# Side-chain changes in a minibinder against a bacterial transposase domain

The target is a bacterial transposase IS110-like N-terminal domain-containing protein.

Target sequence: MTTRQRSTSSSTDPPVRREVVLGVDTHGEVHVAAVVSLLGKVLGTESFPATAVGYRRLLVWARKLGTVRRAGVEGTGTFGGGLSRYLLAQQIQVFEVNRPL

Starting binder sequence: QLSIEERIRNYFFIFLISAGGSKKSFKEGKKKLDKLLKEFKISKKIIKKIYKILDKYAKTVKKLSKTSSFAEVMAYILKALAKIDIKEILKKN

All structures and binding changes described here are computational predictions, unconfirmed by measurement.

## 1. Position 71

The starting binder is the first template, meaning the best design so far. The first mutation is A to I at position 71, in helix 4, where alanine only grazes target A34, V36 and V42. In the prediction, it seems to help binding. I71 packs against target G23 and A34, probably filling space left open by alanine and by the glycine's lack of a side chain. Although binder S22 and F70 lose some contacts, this variant becomes the template.

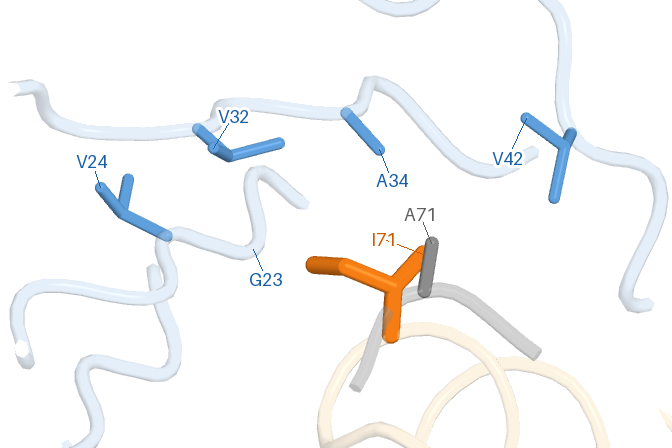
A to I at position 71 near target G23 and A34, with the old side chain gray, the new one orange and target residues blue. Throughout, dashed lines are the polar contacts of just the one model drawn; the text follows the consensus of the predictions, so the two can differ.

## 2. Positions 78 and 79

This variant combines L to K at position 78 with K to Y at position 79. In helix 4, L78 rests on target V21 and V36, while K79 skims target L39 and G40. Should both mutations be made, predicted recognition deteriorates sharply. No reliable pose emerges, so the cause is uncertain, though a charge against two valines is a plausible liability.

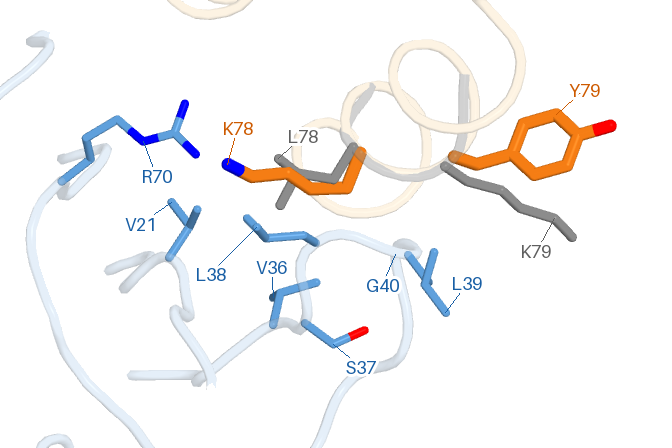
L to K at position 78 and K to Y at position 79, laid onto the template's pose near target V21, V36 and L39.

## 3. Positions 70 and 71

F to W at position 70 accompanies I to L at position 71. F70 lies on target G72, V73, E74 and V97, and I71 on target G23 and A34. The variant is predicted to bind far less tightly than the template. L71 keeps the same partners, but W70 loses target V73, and binder I17 leaves target V97. The larger ring may fit poorly, although neither mutation is isolated.

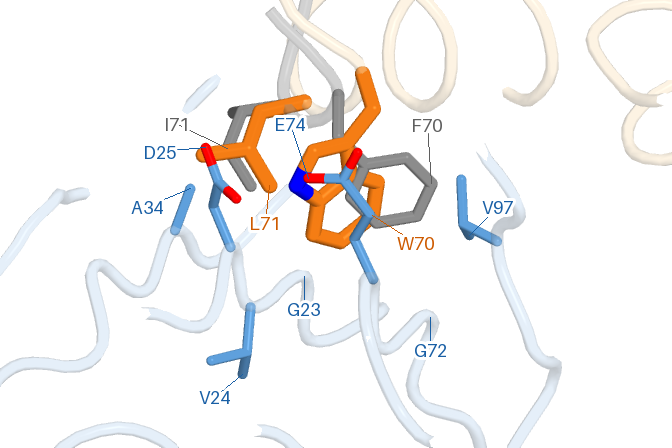
F to W at position 70 and I to L at position 71, with target G23, A34, G72 and V97.

## 4. Positions 70 and 79

Here F to K at position 70 replaces the ring lying on target G72 through E74 and V97, and K to L at position 79 alters a residue at the interface's edge. The pair seems to hurt predicted binding severely. The complex cannot be modelled with confidence, so partial burial of the new lysine is only a possible explanation.

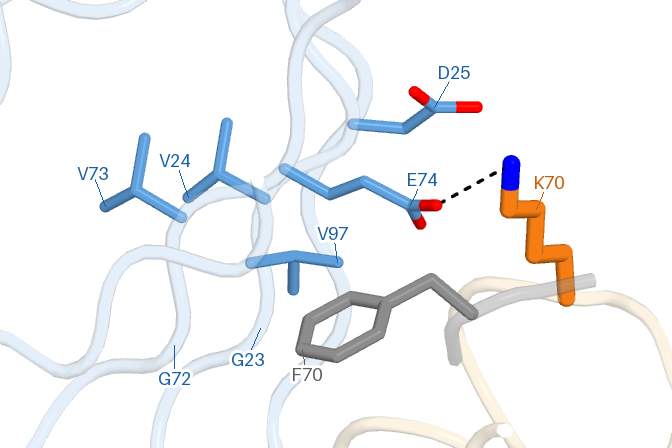
F to K at position 70, with target G72, V73, E74 and V97.

## 5. Positions 13 and 70

F to L at position 13, in helix 1, changes a residue packed on target F95, and F to W at position 70 again enlarges the ring over target G72 through E74. With both made, recognition is expected to deteriorate greatly. L13 keeps target F95 and reaches target R70, while W70 hydrogen-bonds to the backbone of target G72. However, binder I71 and M74 both lose target G23, suggesting that tryptophan displaces helix 4.

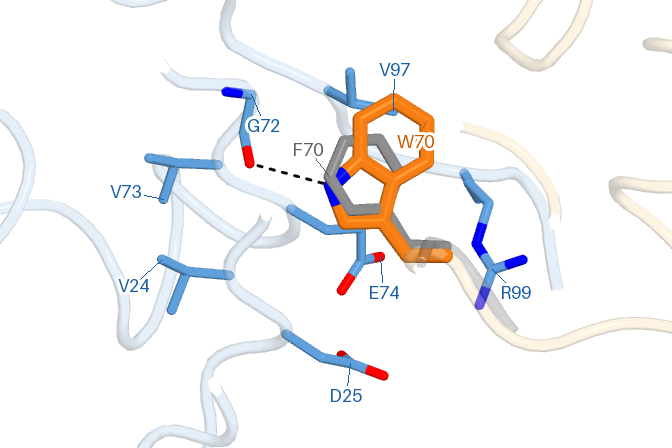
F to W at position 70, with target G72, E74, V97 and R99.

## 6. Position 75

The mutation A to T at position 75 affects a helix 4 residue in faint contact with target V36, G40 and V42. The modelled variant binds less tightly than the template. T75 and binder K79 now pack on target G40, so lost contacts do not explain the result. A branched, polar side chain may suit this helical site less well than alanine.

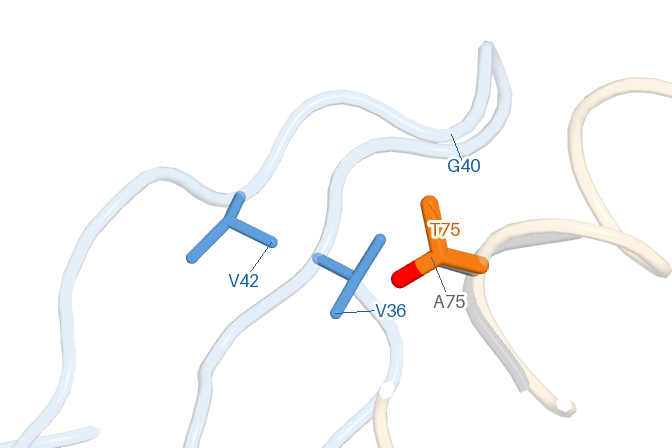
A to T at position 75, with target V36, G40 and V42.

## 7. Positions 71 and 78

I to W at position 71 is paired with L to N at position 78, changing the residues that cover target G23 and A34, and V21 and V36, respectively. The predicted harm to binding is large. No dependable pose is found. Crowding by tryptophan or a polar amide against the valines could each be responsible.

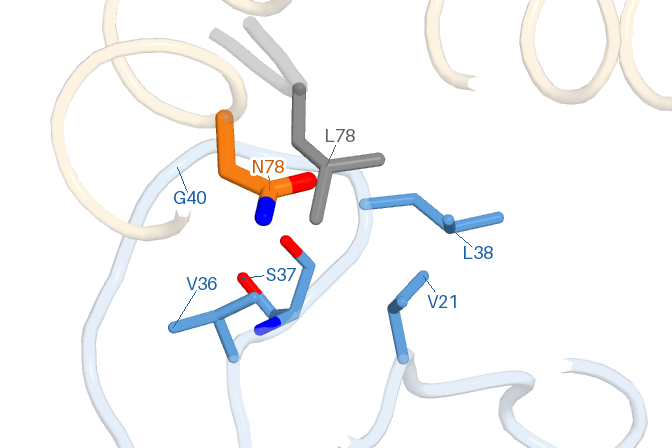
L to N at position 78, with target V21, V36 and L38.

## 8. Positions 75 and 78

The next variant carries A to Q at position 75 and L to I at position 78. A75 sits loosely near target G40, and L78 packs on target V21 and V36. If both are introduced, computed recognition falls steeply. Q75 hydrogen-bonds to the backbone of target G40 and packs on V42, while I78 adds target L38 and G40. Binder A82, however, loses target L39, hinting that the new shapes push this end of helix 4 away.

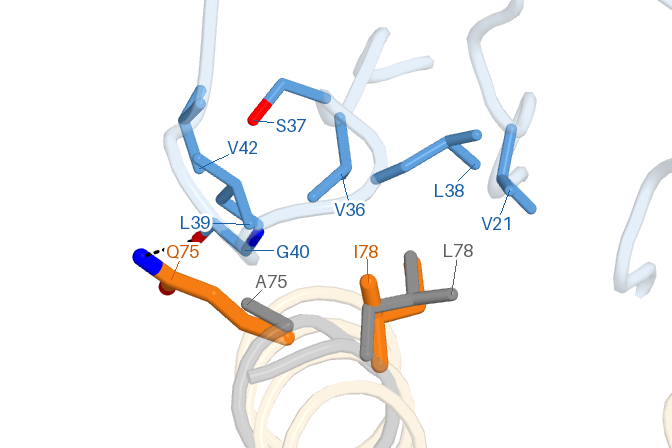
A to Q at position 75 and L to I at position 78, with target V21, V36, G40 and V42.

## 9. Position 70

F to Y at position 70 adds a hydroxyl to the ring lying on target G72, V73, E74 and V97. This variant is expected to bind much less tightly than the template. Y70 retains all these partners and gains a backbone hydrogen bond with target D25, so the contacts offer no explanation. There may be little room to extend the ring or to satisfy its hydroxyl.

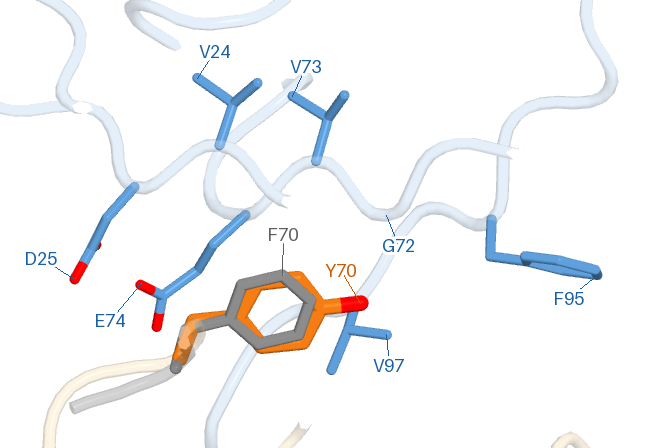
F to Y at position 70, with target D25, G72, E74 and V97.

## 10. Positions 74 and 78

M to F at position 74 comes with L to A at position 78. Both old residues touch target V21 and V36, and M74 also covers target L22 and G23. In the model, the combination seems to hurt binding badly. F74 keeps methionine's partners, but A78 loses target V21, binder F13 leaves target F95, and binder I71 leaves target G23. A rigid ring beside a shortened side chain may reseat the binder unfavorably.

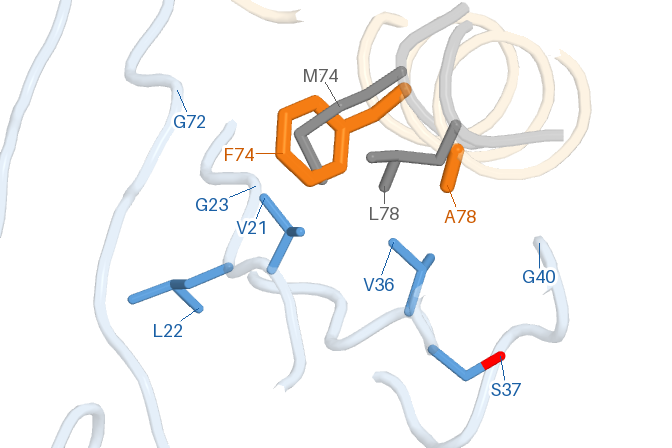
M to F at position 74 and L to A at position 78, with target V21, L22, G23 and V36.

## 11. Position 22

S to A at position 22 removes a hydroxyl from a binder loop that brushes target N98 and P100. Should it be made, predicted recognition continues essentially unaltered. A22 forms a backbone-to-backbone hydrogen bond with target N98, which requires no particular side chain. The template keeps its serine.

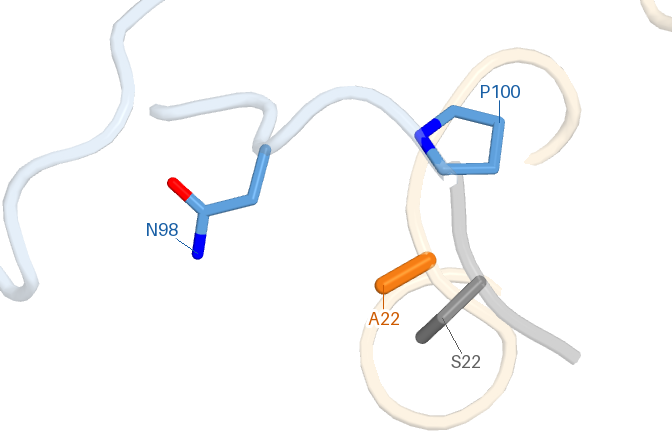
S to A at position 22, with target N98 and P100.

## 12. Positions 10 and 14

In helix 1, N to D at position 10 is combined with I to Y at position 14. N10 hydrogen-bonds to and packs on target R70, and I14 rests on target F95. The variant is predicted to bind more tightly than the template. D10 forms salt bridges with target R69 and R70, Y14 packs on F95, and binder L2 gains target R69. Charge pairing and aromatic packing may both contribute, and both mutations enter the template.

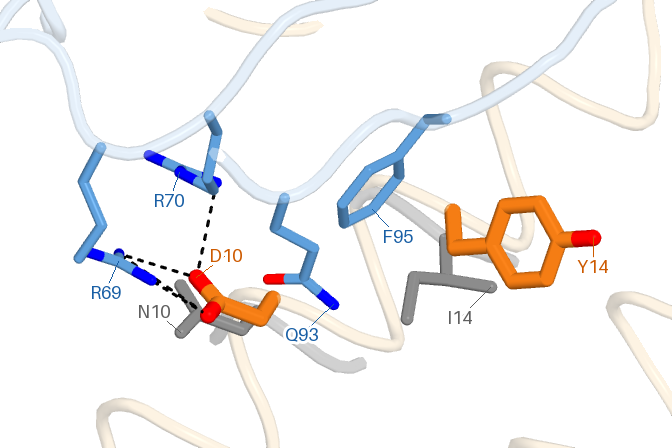
N to D at position 10 and I to Y at position 14, with target R69, R70 and F95.

## 13. Positions 10 and 70

D to W at position 10 replaces the partner of target R69 and R70, while F to S at position 70 removes the ring from target G72, E74 and V97. Together they seem not to matter for predicted binding. W10 packs on target V21, L38 and R70, S70 hydrogen-bonds to target D25, and binder Y14 hydrogen-bonds to target R70. These gains may offset the lost salt bridges, ring packing and hydrogen bonds to target R99. The template is unchanged.

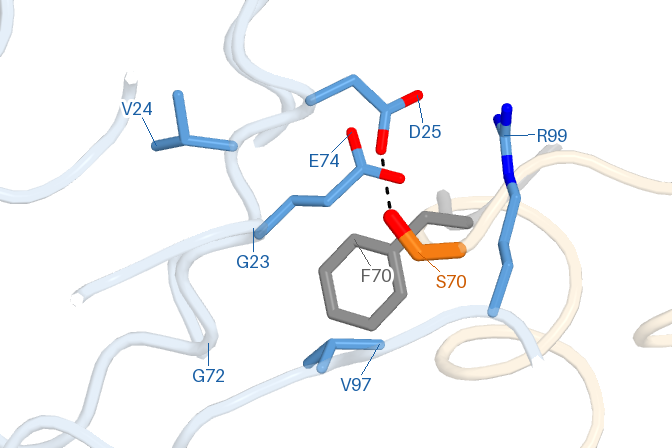
F to S at position 70, with target D25, G72, E74 and V97.

## 14. Positions 10 and 74

D to W at position 10, opposite the target's arginine pair, now accompanies M to W at position 74, which covers target V21 through G23 and V36. With these mutations, modelled recognition deteriorates markedly. W10 gives up the salt bridges, and W74 trades target L22 and V36 for G72 and V97. Because W10 was tolerated in the previous variant, bulk at position 74 is the likelier cause, though this is not isolated.

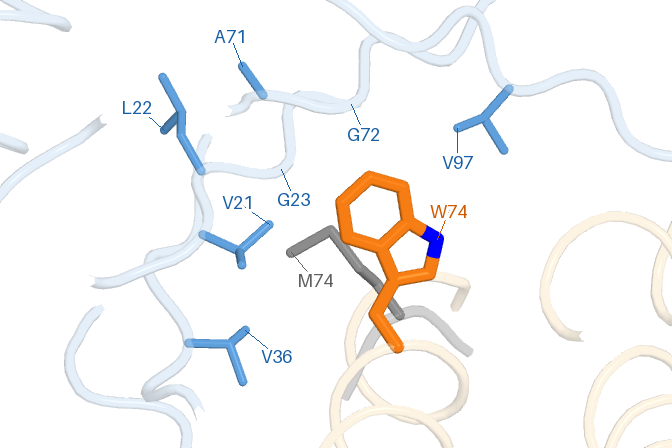
M to W at position 74, with target V21, G23, V36 and V97.

## 15. Position 79

K to G at position 79 deletes a side chain that scarcely reaches target L39 and G40. The computed variant binds about as tightly as the template. G79 is similarly peripheral, suggesting that the lysine contributes little. The mutation is not carried forward.

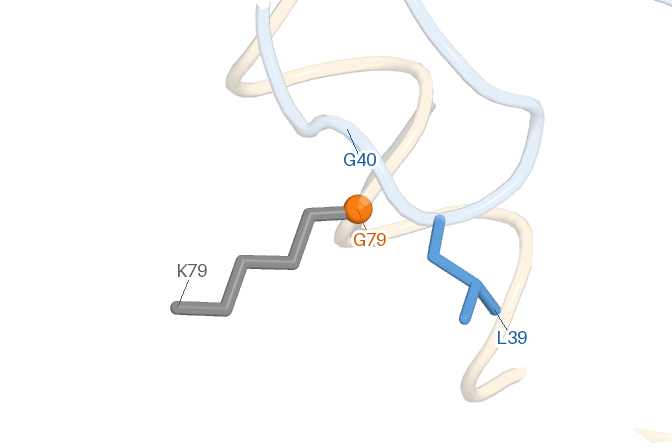
K to G at position 79, with target L39 and G40.

## 16. Position 78

L to F at position 78 substitutes a ring for the leucine on target V21 and V36. This seems to hurt predicted binding greatly. F78 leaves V36 for target L38 and R70, and binder M74 loses target L22 and V36. The ring probably cannot settle where leucine does and disturbs its neighbor.

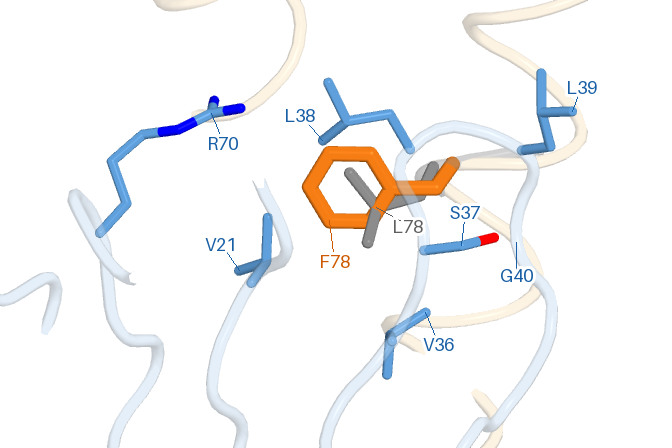
L to F at position 78, with target V21, V36, L38 and R70.

## 17. Positions 10 and 79

D to Y at position 10 changes the residue paired with target R69 and R70, and K to L at position 79 changes one loosely facing target L39 and G40. Should both be made, recognition is expected to decline sharply. Y10 packs on target R70 and Q93, but the salt bridges disappear and binder L2 leaves target R69. Since L79 remains peripheral, uncompensated loss of charge pairing is the likelier reason.

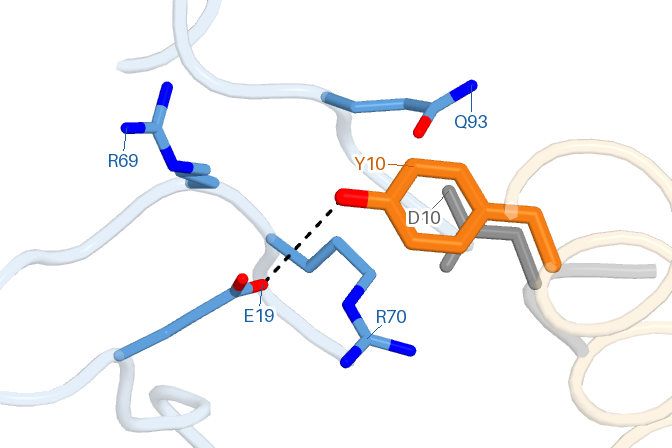
D to Y at position 10, with target R69, R70 and Q93.

## 18. Positions 17 and 78

I to L at position 17, in helix 1, joins L to M at position 78. I17 packs on target V97, and L78 on target V21 and V36. The variant is predicted to bind more tightly than the template. L17 keeps V97, while M78 keeps both valines and adds target L38, perhaps because its flexible chain follows the surface. Binder Y11 gains a hydrogen bond to target Q93 and packing on F95, although hydrogen bonds to target R99 are lost. Neither mutation can be credited alone, and both are retained.

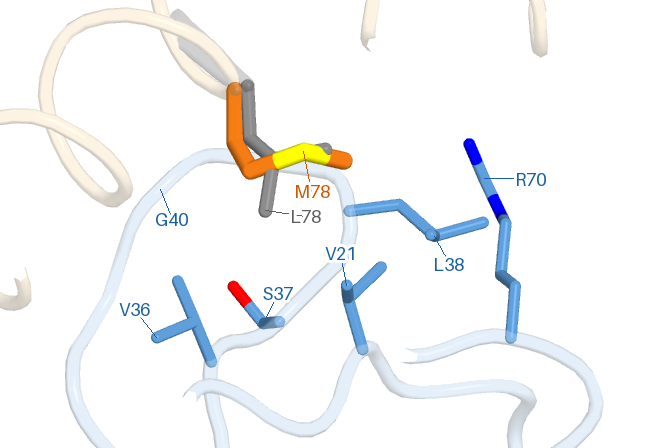
L to M at position 78, with target V21, V36 and L38.

## The resulting design and what the target favors

The best design overall is variant 18, which carries D10, Y14, L17, I71 and M78. Its modelled interface is confident, and it is predicted to bind far better than the starting binder.

Final binder sequence: QLSIEERIRDYFFYFLLSAGGSKKSFKEGKKKLDKLLKEFKISKKIIKKIYKILDKYAKTVKKLSKTSSFIEVMAYIMKALAKIDIKEILKKN

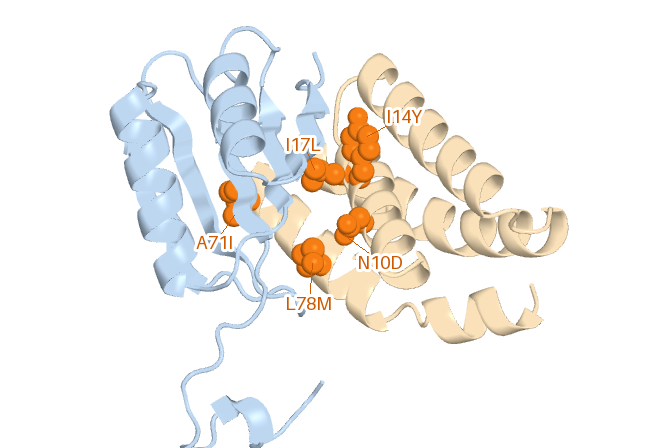
The whole final complex, with the target pale blue, the binder pale orange and side chains that differ from the start as orange spheres.

The predictions favor closely fitted nonpolar side chains along helix 4: isoleucine at position 71 over target G23 and A34, and methionines at positions 74 and 78 over the strands bearing target V21 and V36. Position 70 is best left as phenylalanine, although serine is tolerated alongside W10. On helix 1, they favor an acid at position 10 facing target R69 and R70, aromatic residues at positions 11, 13 and 14 around target F95, and leucine at position 17 on target V97. The side chains at positions 22 and 79 appear to matter little.

The clearest mutations to avoid are tyrosine at position 70, threonine at 75 and phenylalanine at 78, each unfavorable alone. Tryptophan at 70, 71 or 74, lysine at 70, and polar or very small residues at 78 are also suspect, though seen only in combinations. Throughout, the predictions favor preserving the fit of neighboring residues over simply adding bulk or hydrogen bonds.